# Reworking a helical minibinder against killer suppression protein

The target is killer suppression protein from Chloroflexota.

Target sequence: MDVYFASERLAKLLQTPRACTREFGPANAKWIPRRLDNLRFAANLHVMYSLPGGLHPLHGDRAETFAIKLQHGYRLIIAPADTPPPRKPDGGLDLEAIRSVTVLAVEDYHD

Starting binder: MTLEELQRLIDEARPIFQEHIARLEAQGGSPDIERRMEQLASAFGDMVAEMIERYRREQAARQ

Computed backbone of the complex, before any changes:
Amino acid sequence: MDVYFASERLAKLLQTPRACTREFGPANAKWIPRRLDNLRFAANLHVMYSLPGGLHPLHGDRAETFAIKLQHGYRLIIAPADTPPPRKPDGGLDLEAIRSVTVLAVEDYHD
Amino acid sequence: MTLEELQRLIDEARPIFQEHIARLEAQGGSPDIERRMEQLASAFGDMVAEMIERYRREQAARQ
């Protein structure tokens, strides 16, 4: 898939190993690039359900965004890049038609 | 996941990986480009290994 970032600063942060180590620790400095490459090699968003880290839909004011597991309670937060996103007839997202994503954040999901 | 699903996921990912490698090869053979190609190949190999390991764990859990 095509992988975009919400900002140039976020793109630099997540693609610089030393910065990742400072912000997210040494384990996630290895796993963030690995999850980004998983997204790059996946044909569509639905494939992520079959990969380690999974694909976890978020709800409420963060509906139609997704979390991918990292280490130590961190998550990679992504959304479909297309506006509007591809949808099924029932109105739900068509994950097999989503071939571009935007990385929104890396977040600590409470310990 | 079935063995057929595992094979399909790998086969779908391989040409995408090869396209990324081909774009880097087109930029020349500088040490930075060669390092990035090695990083991509390692990442692809690790992703395949993770999918295989997940498949093995699921099969073992059924037995």
């Amino acid at each position: 898939m095509d992988v975009y970032f919400a900002s140039e600063r976020l793109a630099k942060l997540l693609q610089t190993p030393r910065a990742c180590t400072r912000e997210f620790g040494p384990a996630n400095a290895k796993w963030i690039p690995r999850r980004l490459d998983n997204l790059r090699f996946a044909a569509n968003l639905h494939v992520m359900y079959s990969l380690p880290g999974g694909l976890h839909p978020l709800h409420g004011d963060r509906a139609e965004t997704f979390a991918i597991k990292l280490q130590h309670g961190y998550r990679l937060i992504i959304a479909p890049a297309d506006t509007p996103p591809p949808r099924k007839p029932d109105g739900g997202l068509d994950l097999e038609a989503i071939r571009s994503v935007t990385v929104l954040a890396v977040e600590d999901y409470h310990d | 996941m079935t063995l057929e699903e595992l094979q399909r996921l790998i086969d779908e990912a391989r040409p995408i990986f090869q396209e990324h490698i081909a774009r880097l090869e087109a930029q020349g053979g500088s040490p930075d480009i060669e390092r990035r190609m090695e990083q991509l190949a390692s990442a692809f190999g690790d992703m395949v290994a993770e999918m295989i390991e997940r498949y093995r764990r699921e099969q073992a859990a059924r037995q």

Every structure and change in binding described here is predicted, not measured.

## Step 1: Alanine in place of Glu12

Glu12, on the binder's first helix, only grazes the target's Val47. With alanine there, computed binding stays about the same. Ala12 has no lasting contact with the target, which suggests that the glutamate's light touch is worth little. The starting design remains the current lead.

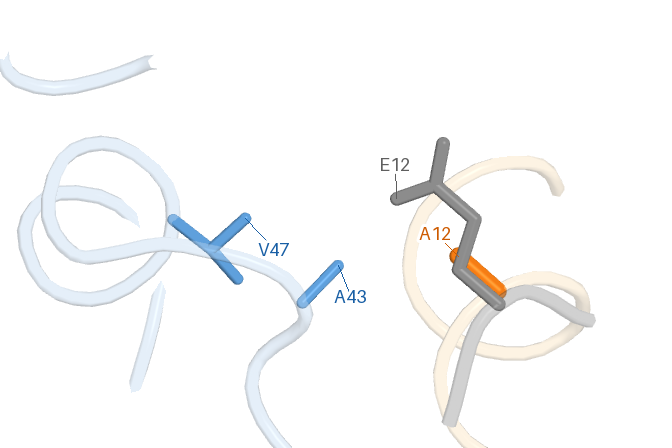
Alanine (orange) in place of Glu12 (gray), with the target's Ala43 and Val47 in blue. The close-ups each come from a single predicted structure, whose polar contacts are dashed; a bond that most other predictions lack is treated as absent in the text.

## Step 2: Alanine in place of Glu50

On the binder's second helix, Glu50 rests against the target's Trp31 and Pro52 and forms a salt bridge with its Arg35. Computed binding hardly moves with this swap. Ala50 keeps only the Pro52 contact, while the binder's Glu12 picks up the target's Ala43. The salt bridge seems dispensable here, perhaps because exposed charges are nearly as content in water. Glu50 stays.

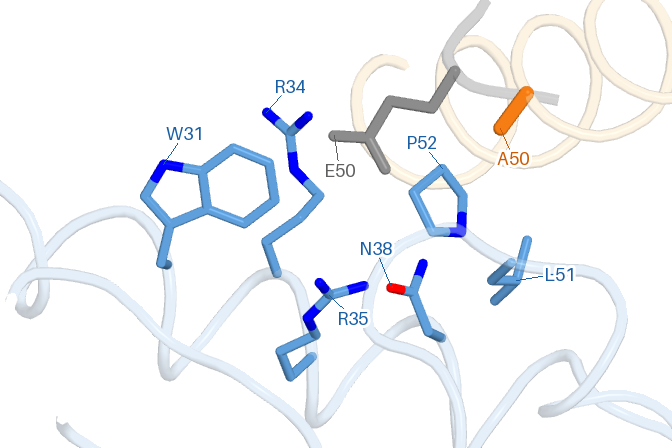
Alanine in place of Glu50, among the target's Trp31, Arg34, Arg35, Asn38, Leu51 and Pro52.

## Step 3: Glutamine in place of Asp46

The binder's Asp46, a turn earlier on the second helix, lies against the target's Arg34 and makes a salt bridge to it. Computed binding goes down with glutamine, so the swap is dropped. The variant cannot be placed reliably on the target, leaving its contacts unknown. A neutral, longer side chain is probably a poorer partner for the arginine.

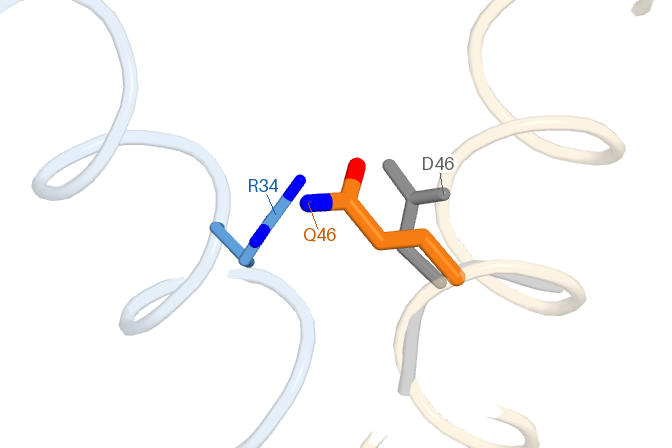
Glutamine in place of Asp46 beside the target's Arg34, with the variant overlaid on the earlier pose.

## Step 4: Arginine in place of Glu25

This swap reverses a charge on the binder's first helix, where Glu25 has no regular partner on the target. Computed binding goes down, and the current lead is unchanged. No dependable complex emerges, and direct contacts do not explain the result. One possibility is that added positive charge is unwelcome near a target site bearing Arg34, Arg35 and Arg40.

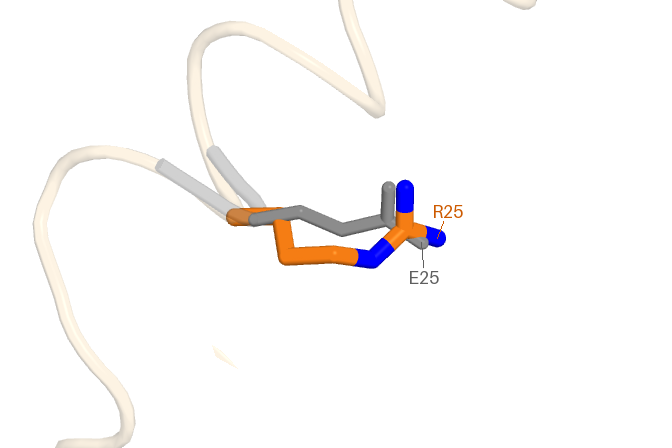
Arginine in place of Glu25, overlaid on the earlier pose, with no target residue near enough to draw.

## Step 5: Arginine in place of Glu12, glutamate in place of Asp46

In the current lead, Glu12 brushes the target's Val47 and Asp46 pairs with the target's Arg34. When both are swapped, computed binding goes down, and neither change is kept. The variant's position on the target is uncertain. Arg12 adds positive charge, and Glu46 may be too long for the original salt bridge, but their effects cannot be separated.

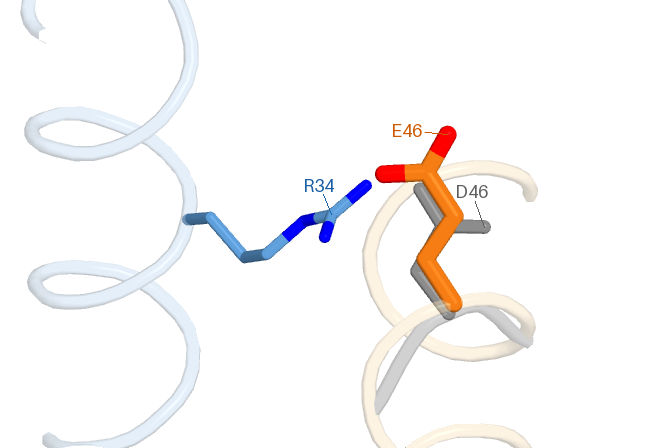
Glutamate in place of Asp46 near the target's Arg34, superimposed on the earlier pose.

## Step 6: Aspartate in place of Ala43

The binder's Ala43, on the second helix, sits against the target's Asp37. Here computed binding goes down, so alanine stays. The new contacts cannot be read with confidence, but the likely trouble is repulsion, since the swap sets one carboxylate directly opposite another.

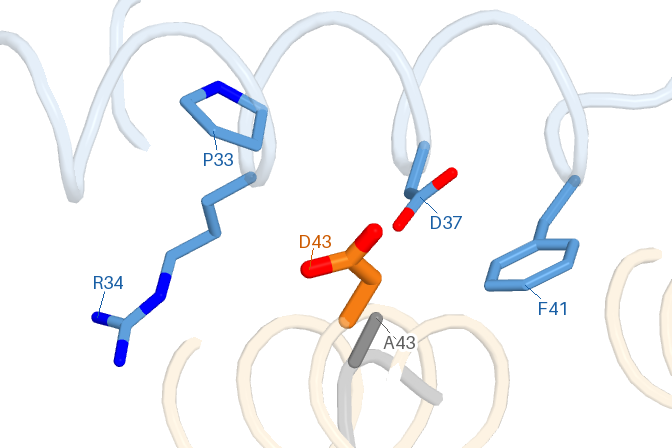
Aspartate in place of the binder's Ala43, laid onto the earlier pose with the target's Pro33, Arg34, Asp37 and Phe41.

## Step 7: Glutamate in place of Pro31

Pro31 lies at the beginning of the binder's second helix and makes no persistent contact with the target. Computed binding goes up, and the Glu31 design becomes the current lead.

The glutamate finds no steady partner on the target either. Elsewhere, the binder's Met47 gains the target's Ala42, while its Glu50 loses touch with the target's Trp31 and Pro52. These shifts do not clearly explain the gain. Glutamate may suit the partly positive amino end of the helix, or its charge may complement the arginine-rich site from a distance.

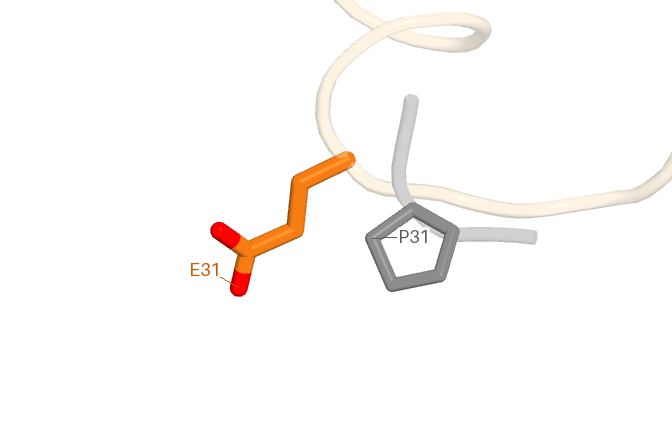
Glutamate in place of Pro31, with no target residue close enough to appear.

## Step 8: Glutamine in place of Arg54

Late in the second helix of the current lead, Arg54 hydrogen-bonds to the backbone of the target's Tyr49 and leans on its Ser50. With glutamine, computed binding goes down. Gln54 only skims the target's Ser50, Leu51 and Pro52, the hydrogen bond is gone, and the binder's Met47 loses the target's Ala42. A longer, positively charged donor probably engages this backbone better. The swap is discarded.

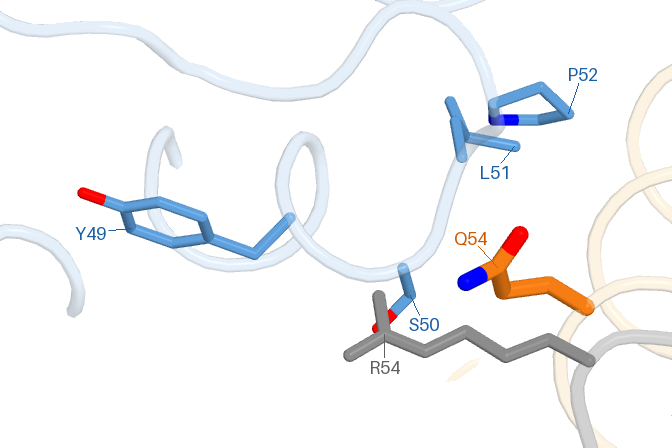
Glutamine in place of Arg54, alongside the target's Tyr49, Ser50, Leu51 and Pro52.

## Step 9: Proline in place of Ile16

Ile16, midway along the binder's first helix, nestles against the target's Phe41 and Ala43. Computed binding goes down sharply, and Ile16 is retained. The modelled arrangement is too uncertain to supply new contacts. Proline lacks the backbone hydrogen that a helix needs, so it probably distorts the helix as well as removing hydrophobic cover from Phe41.

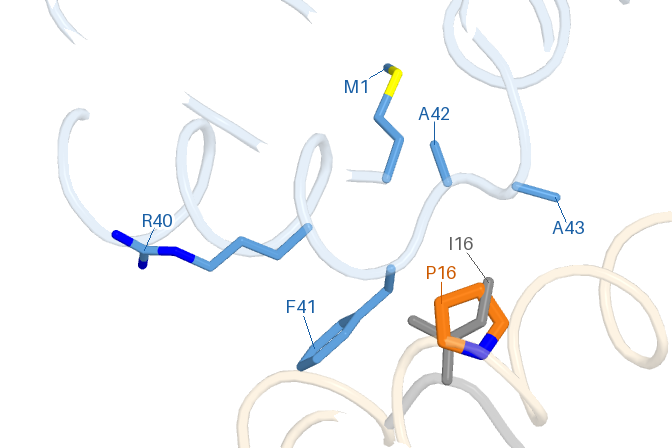
Proline in place of Ile16, with the target's Met1, Arg40, Phe41, Ala42 and Ala43.

## Step 10: Tyrosine in place of Leu9, leucine in place of Arg54

Leu9, on the current lead's first helix, touches the target's Val47, while Arg54 reaches the target's Ser50 and Tyr49 backbone. Computed binding goes down a long way, and both swaps are set aside. There is no trustworthy placement to inspect. A leucine side chain cannot make arginine's hydrogen bond, and tyrosine may be too bulky beside Val47; either or both could be responsible.

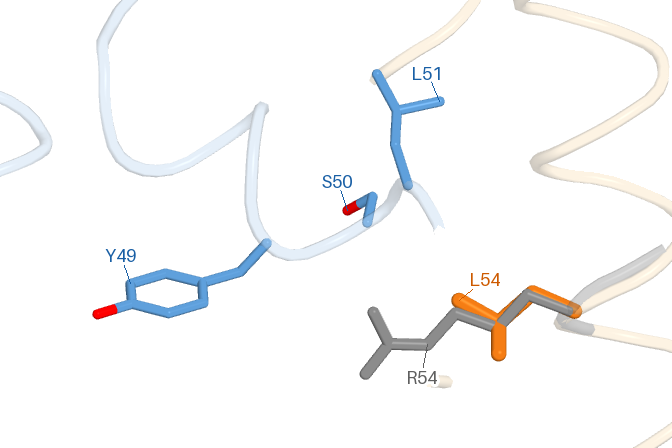
Leucine in place of Arg54, overlaid on the earlier pose next to the target's Tyr49, Ser50 and Leu51.

## Step 11: Threonine in place of Asp46

The binder's Asp46 still lies against the target's Arg34 in a salt bridge. With threonine, computed binding goes down steeply, and the current lead stands. The variant finds no well-defined position on the target. Losing the negative charge is the likeliest cause, and threonine's branching near the backbone also tends to suit helices poorly.

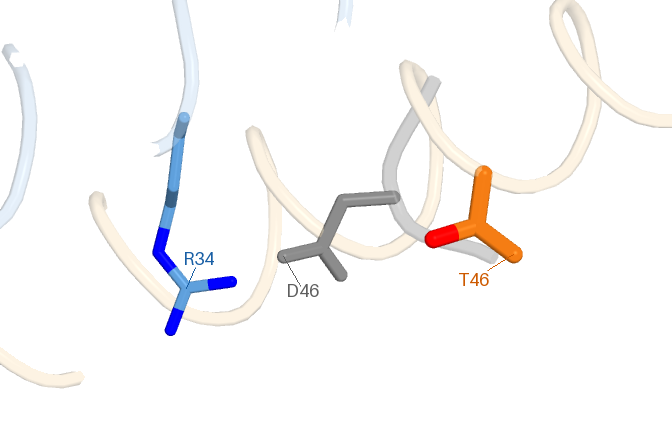
Threonine in place of Asp46, shown with the target's Arg34.

## Step 12: Valine in place of Ile16, proline in place of Glu50

The binder's Ile16 contacts the target's Phe41 and Ala43, and its Glu50 now forms salt bridges with the target's Arg34 and Arg35. Computed binding goes down heavily for this pair, so neither is carried forward. The new contacts are unresolved. Because alanine is tolerated at position 50 in step 2, helix disruption by proline is a natural suspect. Valine also offers Phe41 less surface, however, and is not tested alone.

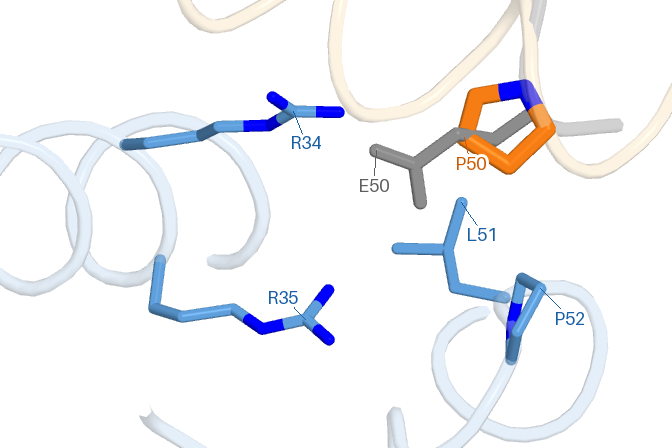
Proline in place of Glu50, superimposed on the earlier pose with the target's Arg34, Arg35, Leu51 and Pro52.

## Step 13: Aspartate in place of His20

His20, on the binder's first helix, lies against the target's Arg40 and Phe41. Computed binding goes down by a wide margin, and histidine stays. An acid might seem a good match for Arg40, but no reliable complex is predicted. Aspartate is probably too small to replace the ring and costly to strip of water beside Phe41.

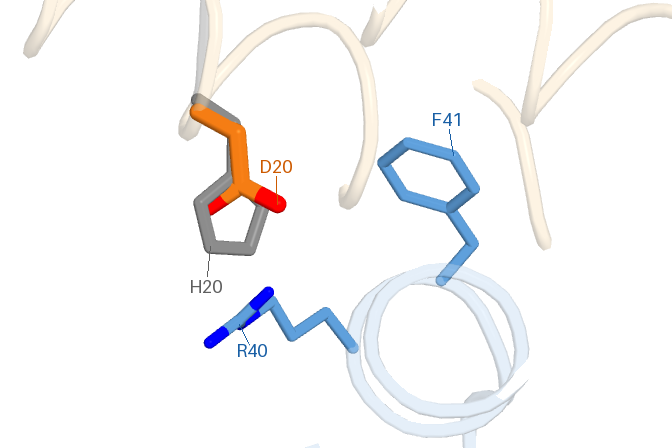
Aspartate in place of His20, laid onto the earlier pose by the target's Arg40 and Phe41.

## Step 14: Serine in place of Asp46

This swap gives the binder a small hydroxyl side chain where Asp46 pairs with the target's Arg34. Computed binding goes down sharply, leaving the current lead as it is. How the variant sits is unclear. Glutamine, threonine and serine differ in shape but are all uncharged, which points to the salt bridge as the missing ingredient.

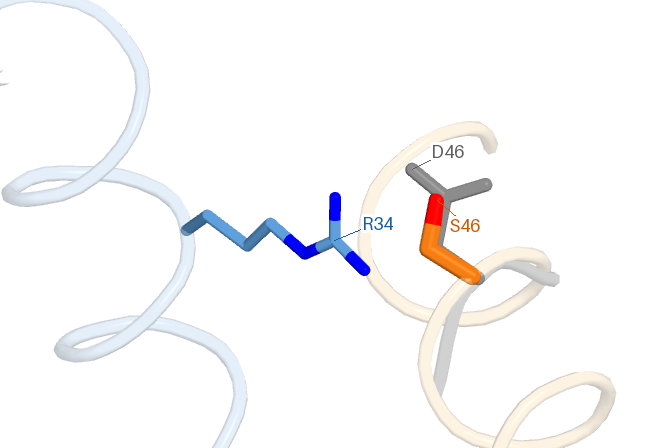
Serine in place of Asp46, overlaid on the earlier pose with the target's Arg34.

## Step 15: Asparagine in place of Ala43

The binder's Ala43 offers just a methyl group to the target's Asp37. With asparagine, computed binding goes up strongly, and Asn43 joins Glu31 in the current lead.

Asn43 hydrogen-bonds to the target's Asp37 and fits against both that residue and Arg34. The binder's Glu12, Glu50 and Met51 also gain contacts, with the target's Ala43, Pro52 and Leu51 respectively. Step 6 makes a useful comparison, because aspartate and asparagine are nearly the same size. The difference is probably that the amide donates a hydrogen bond to Asp37, whereas the acid repels it.

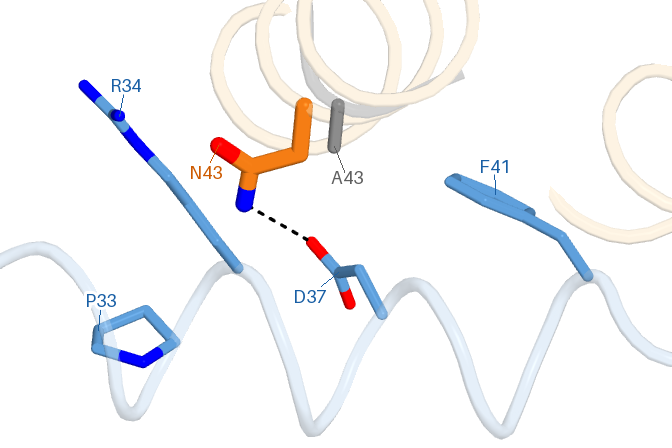
Asparagine in place of the binder's Ala43, with the target's Pro33, Arg34, Asp37 and Phe41.

## Step 16: Methionine in place of Leu9, lysine in place of Arg54

In the current lead, Leu9 only brushes the target's Val47 and Ser50, and Arg54 rests on that serine without its earlier backbone hydrogen bond. Computed binding goes up, and both swaps are kept.

Met9 settles against the target's Val47. Lys54 hydrogen-bonds to the backbone of the target's Tyr49 and Leu51 and lies along Ser50 and Leu51, while the binder's Met51 also gains Ser50. Flexible methionine may fit more closely, and lysine's amine may be well placed for the backbone carbonyls, but neither swap can be credited alone.

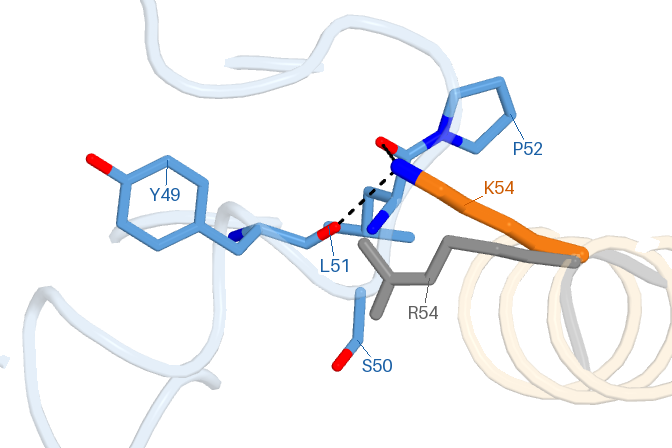
Lysine in place of Arg54 beside the target's Tyr49, Ser50, Leu51 and Pro52, with the earlier binder overlaid on the variant's pose.

## What this target wants from a binder

The best design overall comes from step 16 and carries Met9, Glu31, Asn43 and Lys54. Its computed binding is far above that of the start, and its interface is predicted with confidence.

Final binder: MTLEELQRMIDEARPIFQEHIARLEAQGGSEDIERRMEQLASNFGDMVAEMIEKYRREQAARQ

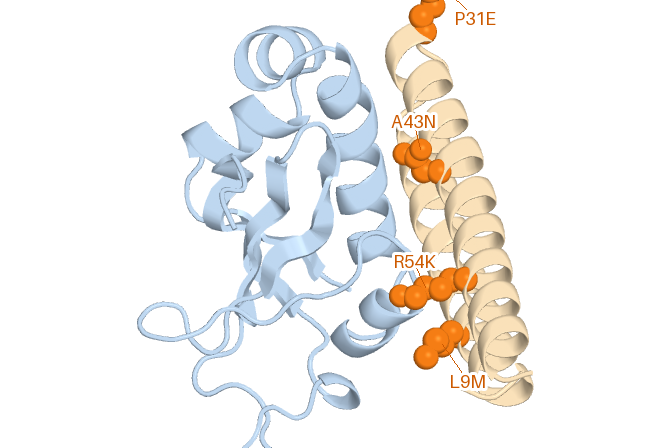
The final complex, with the target pale blue, the binder pale orange and the side chains that differ from the start as orange spheres.

The predictions favor a largely hydrophobic cradle for the target's Phe41, built from the binder's Ala13, Ile16, Phe17, His20, Leu40, Phe44 and Met47. Only positions 16 and 20 are varied here, so the case for the others rests on modelled contacts. The binder's Met9 and Met51 extend this surface to the target's Val47 and Leu51.

Around that core, the predictions favor matched polar partners: asparagine at binder position 43 for the target's Asp37, aspartate at 46 for its Arg34, and a long, positive hydrogen-bond donor at 54 for its backbone around Tyr49 and Leu51. Binder positions 12 and 50 each tolerate alanine in the starting design, and glutamate is favored at 25 and 31 despite having no steady target contact.

They argue against an uncharged residue at binder position 46, proline in the middle of a helix, and arginine at 25. They also argue against acids at 20 and 43, even though the site is rich in arginine, probably because the immediate neighbors there, the target's Phe41 and Asp37, matter more than the overall charge.